# Designing a minibinder for a MEDS domain protein

The target is a MEDS domain-containing protein from an unclassified member of Candidatus Omnitrophota. The site poses a mixed chemical problem. A target helix offers a greasy strip, Met125, Leu128 and Met129, but charged residues surround it: Arg89 and Glu133 on one side, Arg157, Asp161 and Lys164 on the other. Just before that helix, a loop through Ala122 and Tyr123 leads into a helix start where backbone groups can still accept or donate hydrogen bonds. A binder has to cover the grease, pair the charges and satisfy the backbone, all at once.

Target sequence: MSSLVSNKHTALFYESEEEYLDIVIPFLKSGLENNEFVLWALPEFMKAEDANGYLLKSFENPVYSINNEQILIQDYKTTYIKEGTFFSRGMIDSWEELENKVLEKGFNGICAVGDGSWALEAYWMNFLMYESEINSIIEDHKMRAICTYYKKNMELRIICDIGKNHQETFVKQNGDWNRLSPGDFQW

The starting design is a 63-residue minibinder that meets this site with its first and third helices and the loop after the third.

Starting binder sequence: MSLRDFLQDRGAKIDEARRRGDKAEARRYLSELKARLATEDPSDDPALAARVAIVERFAPSDL

This is the structural model for those sequences.
């Protein structure tokens, strides 16, 4: 299935693993197919072994195998948490360092998925500042990302803050995926 | 301290105070952020301005 993602800084609101995978798997597959380095920072509910299996199953070609040098699957803590807290001070530098390394290795850039559900209560001010900065600079980088958020019981204010700080947002309403722009969020 | 370092430091302190349920402390740090922003103009640095815009959207009642 082709990815619905058409921008470099995309938010995904999901309420189930099925909804999550429906958007994320085609996006990551496109990254692998386009010679991008894929980084998948998993949500709390997902184990790396299962994630690898979902991605591998998305390929119908029996000779295809995922190049281990092209992909990194890890839980969100490995990506975002250093010394027991959100690595807000160095997070942008870390993405820029990775970008340089993957381009040097011959990849076309970074294709990333990062779950941010962990930040909604405990790290929200620093995380939102980080997301806003990413949104402002990502066009100057060889990066494209989906930032994923577990939407169940999420306050409207938080939904709007996330939506305003991404170039596009996907949310499933009445069985259909809707693509929203930052202008569709009022706050 | 630079504005960028100040934003990160006080943002972390606000988040820590919120985790402890200390709304008064969180609001004091927000006041410090807003006071610093009243004297500085980040317009020459779009990345820094993006962080400033977030702080400016927070009100004490949000904490």
């Amino acid at each position: 299935m082709s990815s619905l993602v058409s921008n470099k800084h995309t938010a995904l609101f999901y309420e189930s693993e099925e909804e999550y995978l429906d958007i994320v798997i085609p996006f990551l597959k496109s990254g692998l197919e386009n010679n991008e380095f894929v980084l998948w920072a998993l949500p709390e509910f997902m184990k790396a072994e299962d994630a690898n299996g979902y991605l591998l199953k998305s390929f119908e070609n029996p000779v295809y195998s995922i190049n281990n040098e092209q992909i990194l699957i890890q839980d969100y803590k490995t990506t975002y948490i250093k010394e027991g807290t959100f690595f807000s001070r160095g997070m942008i530098d870390s993405w820029e360092e990775l970008e340089n390394k993957v381009l040097e290795k011959g990849f076309n850039g970074i294709c990333a998925v990062g779950d941010g559900s962990w930040a909604l209560e405990a790290y929200w001010m620093n995380f939102l500042m980080y997301e806003s900065e990413i949104n402002s600079i990502i066009e100057d980088h060889k990066m494209r990302a989906i930032c994923t958020y577990y939407k169940k019981n999420m306050e409207l204010r938080i939904i709007c803050d996330i939506g305003k700080n991404h170039q596009e947002t996907f949310v499933k309403q009445n069985g259909d995926w809707n693509r929203l722009s930052p202008g569709d969020f009022q706050w | 301290m630079s504005l960028r370092d100040f934003l990160q430091d006080r943002g972390a302190k606000i988040d820590e105070a919120r985790r402890r349920g200390d709304k008064a402390e969180a609001r004091r740090y927000l006041s410090e952020l807003k006071a610093r922003l009243a004297t500085e103009d980040p317009s020459d640095d779009p990345a820094l301005a993006a962080r400033v815009a977030i702080v400016e959207r927070f009100a004490p009642s949000d904490l």

In helix 1, the binder's Arg4 pairs with the target's Glu133, Asp5 pairs with Arg89, and Asp15 and Arg19 reach backbone groups around the loop. In helix 3, Ile54 covers Leu128 and Met129, while Arg51 pairs with Glu133. In the tail, Asp62 pairs with Arg157. All structures and binding verdicts here come from computation; nothing was measured in the lab.

Each step below changes the parent sequence, meaning the best design so far, and a replacement is kept only if it is predicted to improve on that parent.

Step 1. The replacement is F58Y, in the loop just after helix 3. In the starting design, the binder's Phe58 rests against the target's Met125. With F58Y, the binder is predicted to bind the target more avidly, so Tyr58 is carried forward. The new ring still covers Met125 and now also touches Arg157, while the neighboring Arg57 loses its salt bridge with the target's Asp161. The added contact with Arg157 may outweigh that lost pairing, since an aromatic ring with a polar edge can sit comfortably beside both a methionine and an arginine.

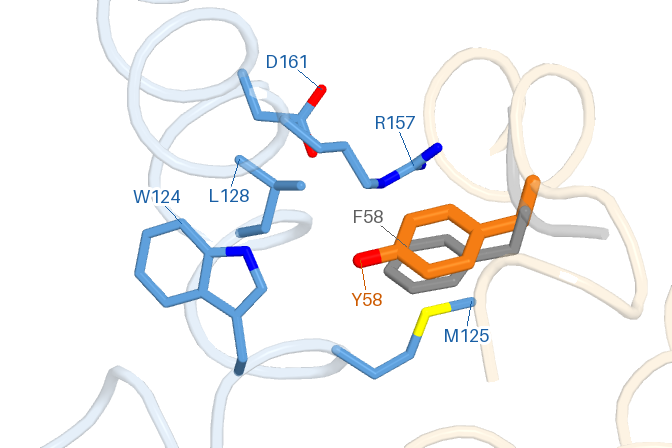
F58Y in close-up, with the old side chain in gray, the new one in orange and the target's Trp124, Met125, Leu128, Arg157 and Asp161 in blue. Each close-up shows one of several predicted models, with close polar atoms joined by dashes; the text follows the consensus of the predictions, so the two can differ.

Step 2. Two replacements arrive together, Q8D + R57W. The binder's Gln8, in helix 1, lies against the target's Arg89, and its backbone hydrogen-bonds to Asn126. Arg57, near the end of helix 3, sits close to Lys164, which carries the same charge. The computed outcome of Q8D + R57W for engagement of the target is a large loss, and the parent sequence stays. The binder settles in a different pose: Asp8 touches Trp187, and Trp57 lies among Phe13, Lys151, Ile159, Val171 and Gln173. A large aromatic side chain may favor that other greasy patch, but the pair cannot be separated here.

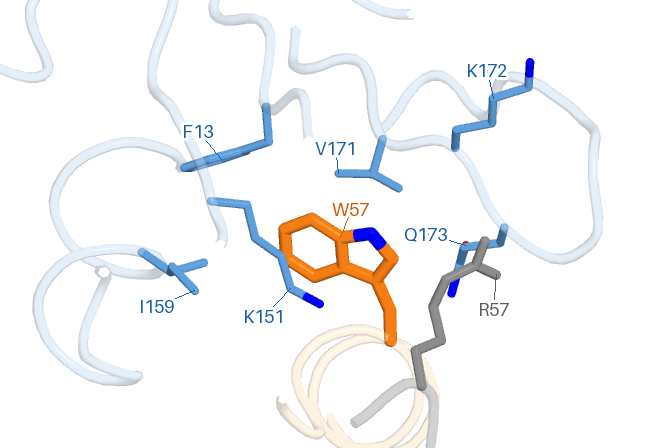
R57W in close-up, with the old binder laid onto the new pose and the target's Phe13, Lys151, Ile159, Val171, Lys172 and Gln173 drawn.

Step 3. The replacement is D15M, in helix 1. The parent's Asp15 touches the target's Tyr123 and Met125, and its side chain hydrogen-bonds to the backbone of Met125 and Asn126. Variant D15M, scored against the target: a large predicted loss in affinity. The parent is retained. Met15 keeps only the contact with Met125, and Arg19 also loses its hydrogen bond to the backbone of Ala122. Methionine's side chain cannot replace the hydrogen bonds of an aspartate, which probably explains much of the loss.

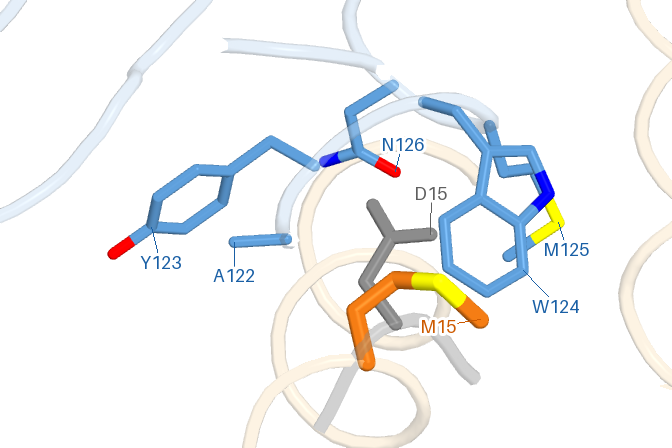
D15M in close-up, with the target's Ala122, Tyr123, Trp124, Met125 and Asn126.

Step 4. The same position is tried with an aromatic residue, D15F, against the same aspartate and its backbone hydrogen bonds. The predicted effect of D15F on binding, judged against the parent sequence, is a steep reduction, and Asp15 remains. The model finds no binding arrangement it can trust, so there are no new contacts to read. Phenylalanine is bulky and, like methionine, cannot make the aspartate's hydrogen bonds, so the same inference fits.

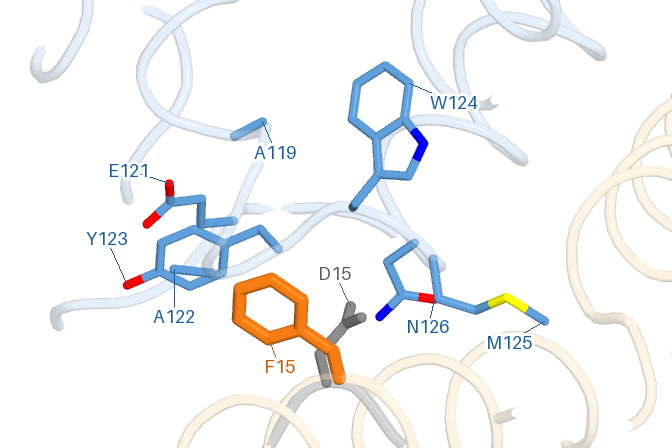
D15F in close-up, the variant laid onto the earlier design's pose, with the target's Ala119, Glu121, Ala122, Tyr123, Trp124, Met125 and Asn126.

Step 5. The replacement is R4E, near the start of helix 1, which reverses a charge. The parent's Arg4 forms a salt bridge with the target's Glu133. Summary for R4E: a severe predicted setback, and Arg4 stays. Glu4 now touches Arg89, Asp5 loses its own salt bridge with Arg89, and Gln8 shifts toward Phe86, Phe87 and Ser88. Putting a negative charge where a positive one paired with Glu133 likely costs more than the new contact with Arg89 returns.

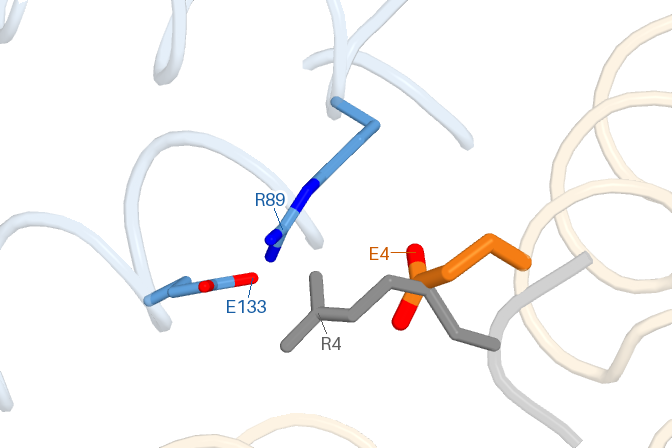
R4E in close-up, with the target's Arg89 and Glu133.

Step 6. The replacement is Q8Y, at the helix 1 position where Gln8 lies against the target's Arg89 and its backbone bonds to Asn126. With Q8Y, the binder is expected to bind the target about as well as before, so the parent is left unchanged. Tyr8 makes many more contacts, touching Ser88, Arg89, Met129 and Tyr130 and hydrogen-bonding to Glu133 and to the backbone of Tyr130. In exchange, Ile14 comes away from Met125, Ala47 from Glu133, and the backbone of Ala50 from Ser132. The gains and losses may simply cancel.

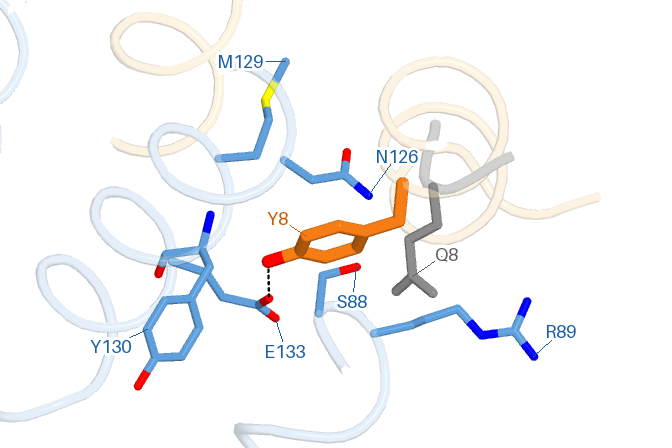
Q8Y in close-up, with the target's Ser88, Arg89, Asn126, Met129, Tyr130 and Glu133.

Step 7. The pair is R4T + I54M. Arg4 holds its salt bridge with the target's Glu133, and Ile54, in helix 3, covers Leu128, Met129 and Ser132. The modelled outcome of R4T + I54M for engagement of the target is a plain loss, and neither replacement is kept. Met54 touches the same three residues as Ile54 did. Thr4 touches Arg89 but has no charge to offer Glu133, and Asp5 again loses its salt bridge with Arg89. The missing charge at position 4 is a plausible cause, although the pair leaves the share of each replacement open.

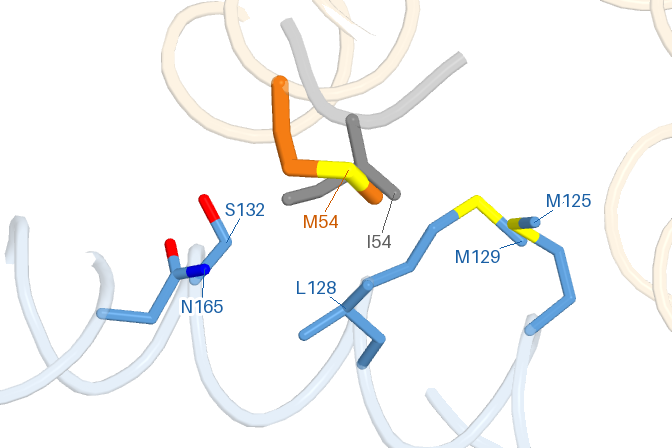
I54M in close-up, with the target's Met125, Leu128, Met129, Ser132 and Asn165.

Step 8. Two replacements in helix 1 come together, G11I + I14L. Gly11 only grazes the target's Met125, Asn126 and Met129, while Ile14 rests on Met125. Variant G11I + I14L, scored against the target: a large predicted loss in affinity, so the parent stands. No trustworthy binding arrangement emerges. Isoleucine is far larger than glycine and could crowd a tight spot between the helices, but the pair does not show which change matters.

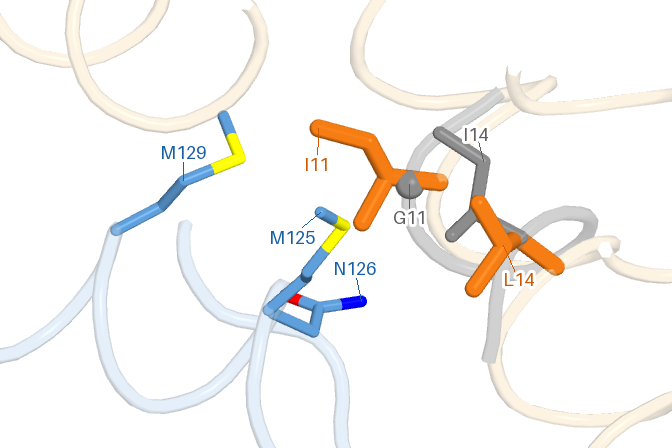
G11I and I14L in close-up, with the target's Met125, Asn126 and Met129.

Step 9. The pair is A12K + Y58W. Ala12, in helix 1, has only a slight contact with the target's Asn126, and Tyr58 touches Met125 and Arg157. The predicted effect of A12K + Y58W on binding, judged against the parent sequence, is a steep reduction, and both original residues stay. The model again gives no dependable pose. A long charged side chain at 12 and a larger ring at 58 both ask for room, and either could be at fault.

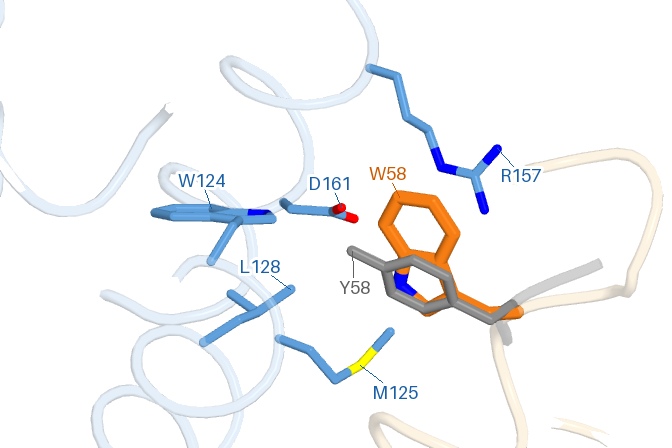
Y58W in close-up, with the target's Trp124, Met125, Leu128, Arg157 and Asp161.

Step 10. The pair is L7R + A50N. Leu7, in helix 1, lies at the margin of the target's Asn126 and Met129. Ala50, in helix 3, touches Ser132 and hydrogen-bonds to it through its backbone. Summary for L7R + A50N: a severe predicted setback, and the parent is unchanged. There is no reliable pose to interpret. Charge near a methionine, or a larger polar group at a close helix contact, could each be unfavorable, but the two are not told apart.

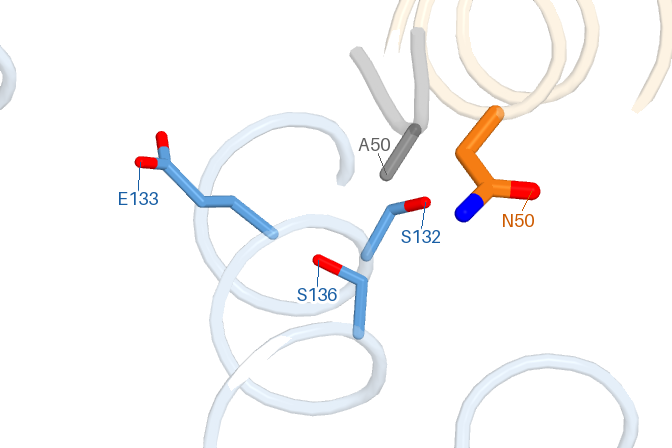
A50N in close-up, the variant laid onto the earlier design's pose, with the target's Ser132, Glu133 and Ser136.

Step 11. The replacement is E56I, in helix 3, at a residue with no steady contact with the target. With E56I, the binder is predicted to bind the target far less avidly, and Glu56 is kept. No dependable arrangement is found, and the contacts do not explain why.

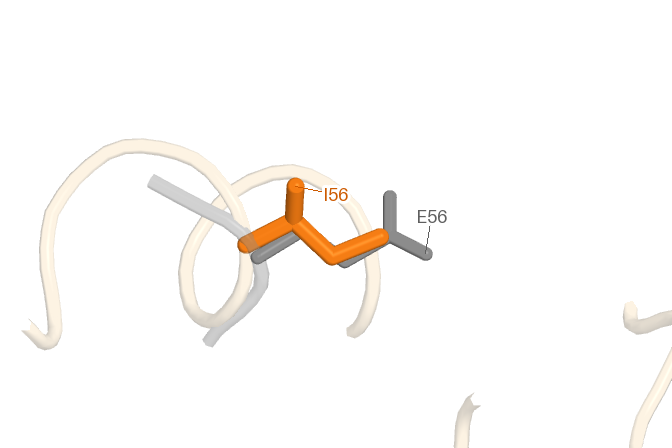
E56I in close-up, the variant laid onto the earlier design's pose, with no target residue near enough to be drawn.

Step 12. The replacement is R57Q, which removes the positive charge that the parent holds close to the target's Lys164. The computed outcome of R57Q for engagement of the target is no real change, so Arg57 stays. Gln57 only skims Arg157, Asp161 and Lys164. Relief from the like charge may be too small to matter at this edge.

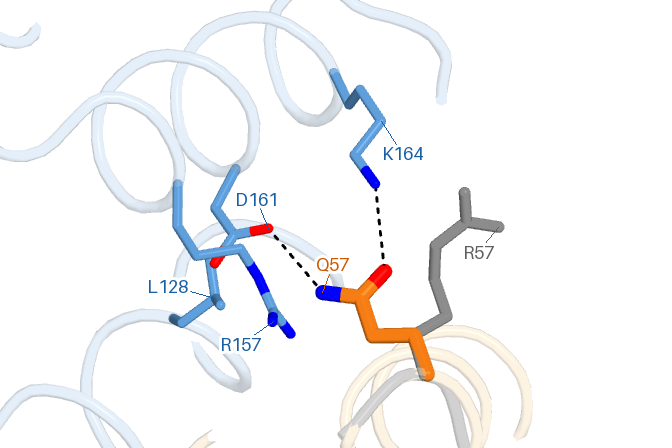
R57Q in close-up, with the target's Leu128, Arg157, Asp161 and Lys164.

Step 13. The pair is Q8E + S61E. Gln8 lies against the target's Arg89 with its backbone bonded to Asn126, while Ser61, in the tail, has no steady contact with the target. Variant Q8E + S61E, scored against the target: a predicted gain in affinity. Both replacements are carried forward. Glu8 touches Phe87 and Ser88, and its side chain hydrogen-bonds to Ser88, Asn126 and the backbone of Ser88 and Arg89. Its own backbone keeps the bond to Asn126. Glu61 still touches nothing steadily. The new hydrogen bonds make Glu8 the likelier contributor, but the two were never tested apart.

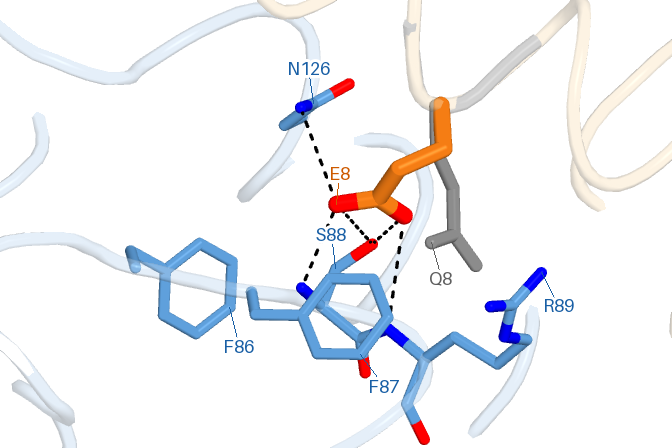
Q8E in close-up, with the target's Phe86, Phe87, Ser88, Arg89 and Asn126.

Step 14. The replacement is Y58F, returning the original ring to the new parent. Tyr58 now touches the target's Met125, Leu128 and Arg157. The predicted effect of Y58F on binding, judged against the parent sequence, is neutral, and Tyr58 stays. Phe58 touches Trp124, Met125 and Leu128 but not Arg157, while Arg57 regains its salt bridge with Asp161. One contact seems to make up for another, so the advantage of tyrosine seen earlier may depend on the rest of the binder.

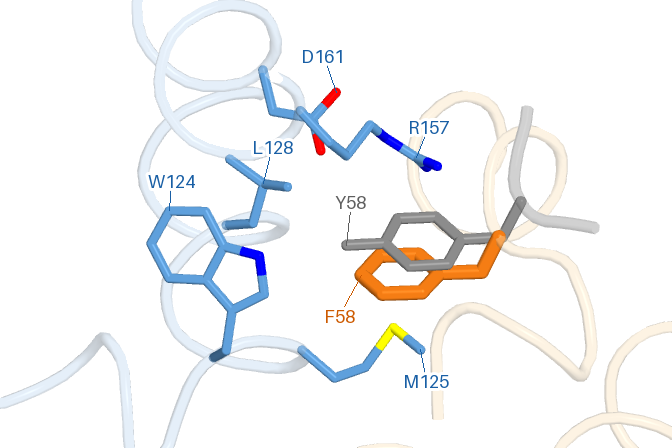
Y58F in close-up, with the target's Trp124, Met125, Leu128, Arg157 and Asp161.

Step 15. D15M returns, now in the newer parent, where Asp15 touches the target's Tyr123 and Met125 and its side chain hydrogen-bonds to the backbone of Trp124, Met125 and Asn126. Summary for D15M: a plain predicted setback, and Asp15 is kept. Met15 touches Ala122 and Met125 but makes none of those hydrogen bonds, and Glu8 loses several of its own. The loss again fits a greasy side chain replacing one that satisfies exposed backbone.

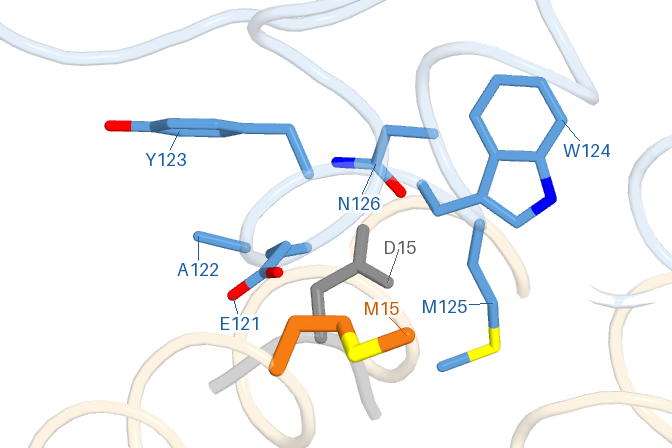
D15M in close-up in the later parent, with the target's Glu121, Ala122, Tyr123, Trp124, Met125 and Asn126.

The best design overall is therefore the one from step 13, carrying F58Y, Q8E and S61E. It is predicted to bind far better than the starting design.

Final binder sequence: MSLRDFLEDRGAKIDEARRRGDKAEARRYLSELKARLATEDPSDDPALAARVAIVERYAPEDL

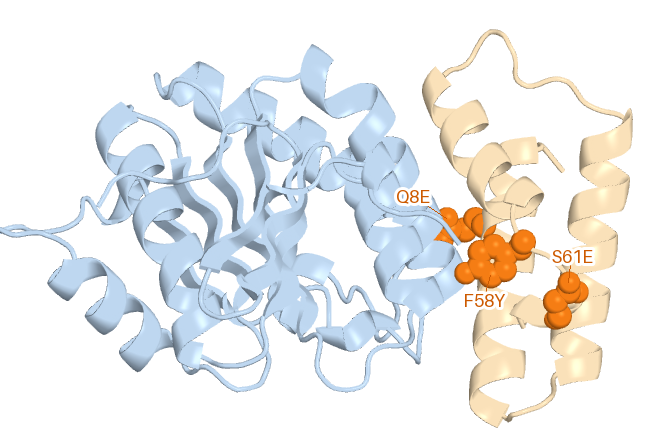
The whole final complex, with the target in pale blue, the binder in pale orange and the side chains that differ from the start shown as orange spheres.

## What this target wants from a binder

The predictions favor a binder that treats this site as a greasy strip with demanding edges. Position 15 gives the clearest lesson: it wants an aspartate that can hydrogen-bond to the backbone at the start of the target's helix, and both methionine and phenylalanine are predicted to lose there. Position 4 favors arginine, opposite Glu133. Reversing its charge is costly, and the loss with threonine points the same way, though that change came with another.

Position 8 is more tolerant. Glutamine and tyrosine come out about even, and glutamate appears in the best design with a rich set of hydrogen bonds around Ser88 and Asn126, though its credit is shared with the change at 61. Position 58 wants an aromatic ring over Met125. Tyrosine helped in the first background and matched phenylalanine in the later one, while tryptophan was tried only alongside A12K, in a pair that failed. Position 57 accepts arginine or glutamine, so its charge seems to matter little.

Ile54 over Leu128 and Met129, Arg51 beside Glu133 and Asp62 paired with Arg157 complete the modelled interface, although their individual worth was not isolated. The predictions advise caution with added bulk or charge at the close helix positions 7, 11, 12 and 50, where every attempt came in a losing pair. They also advise leaving Glu56 alone, even though it touches nothing on the target.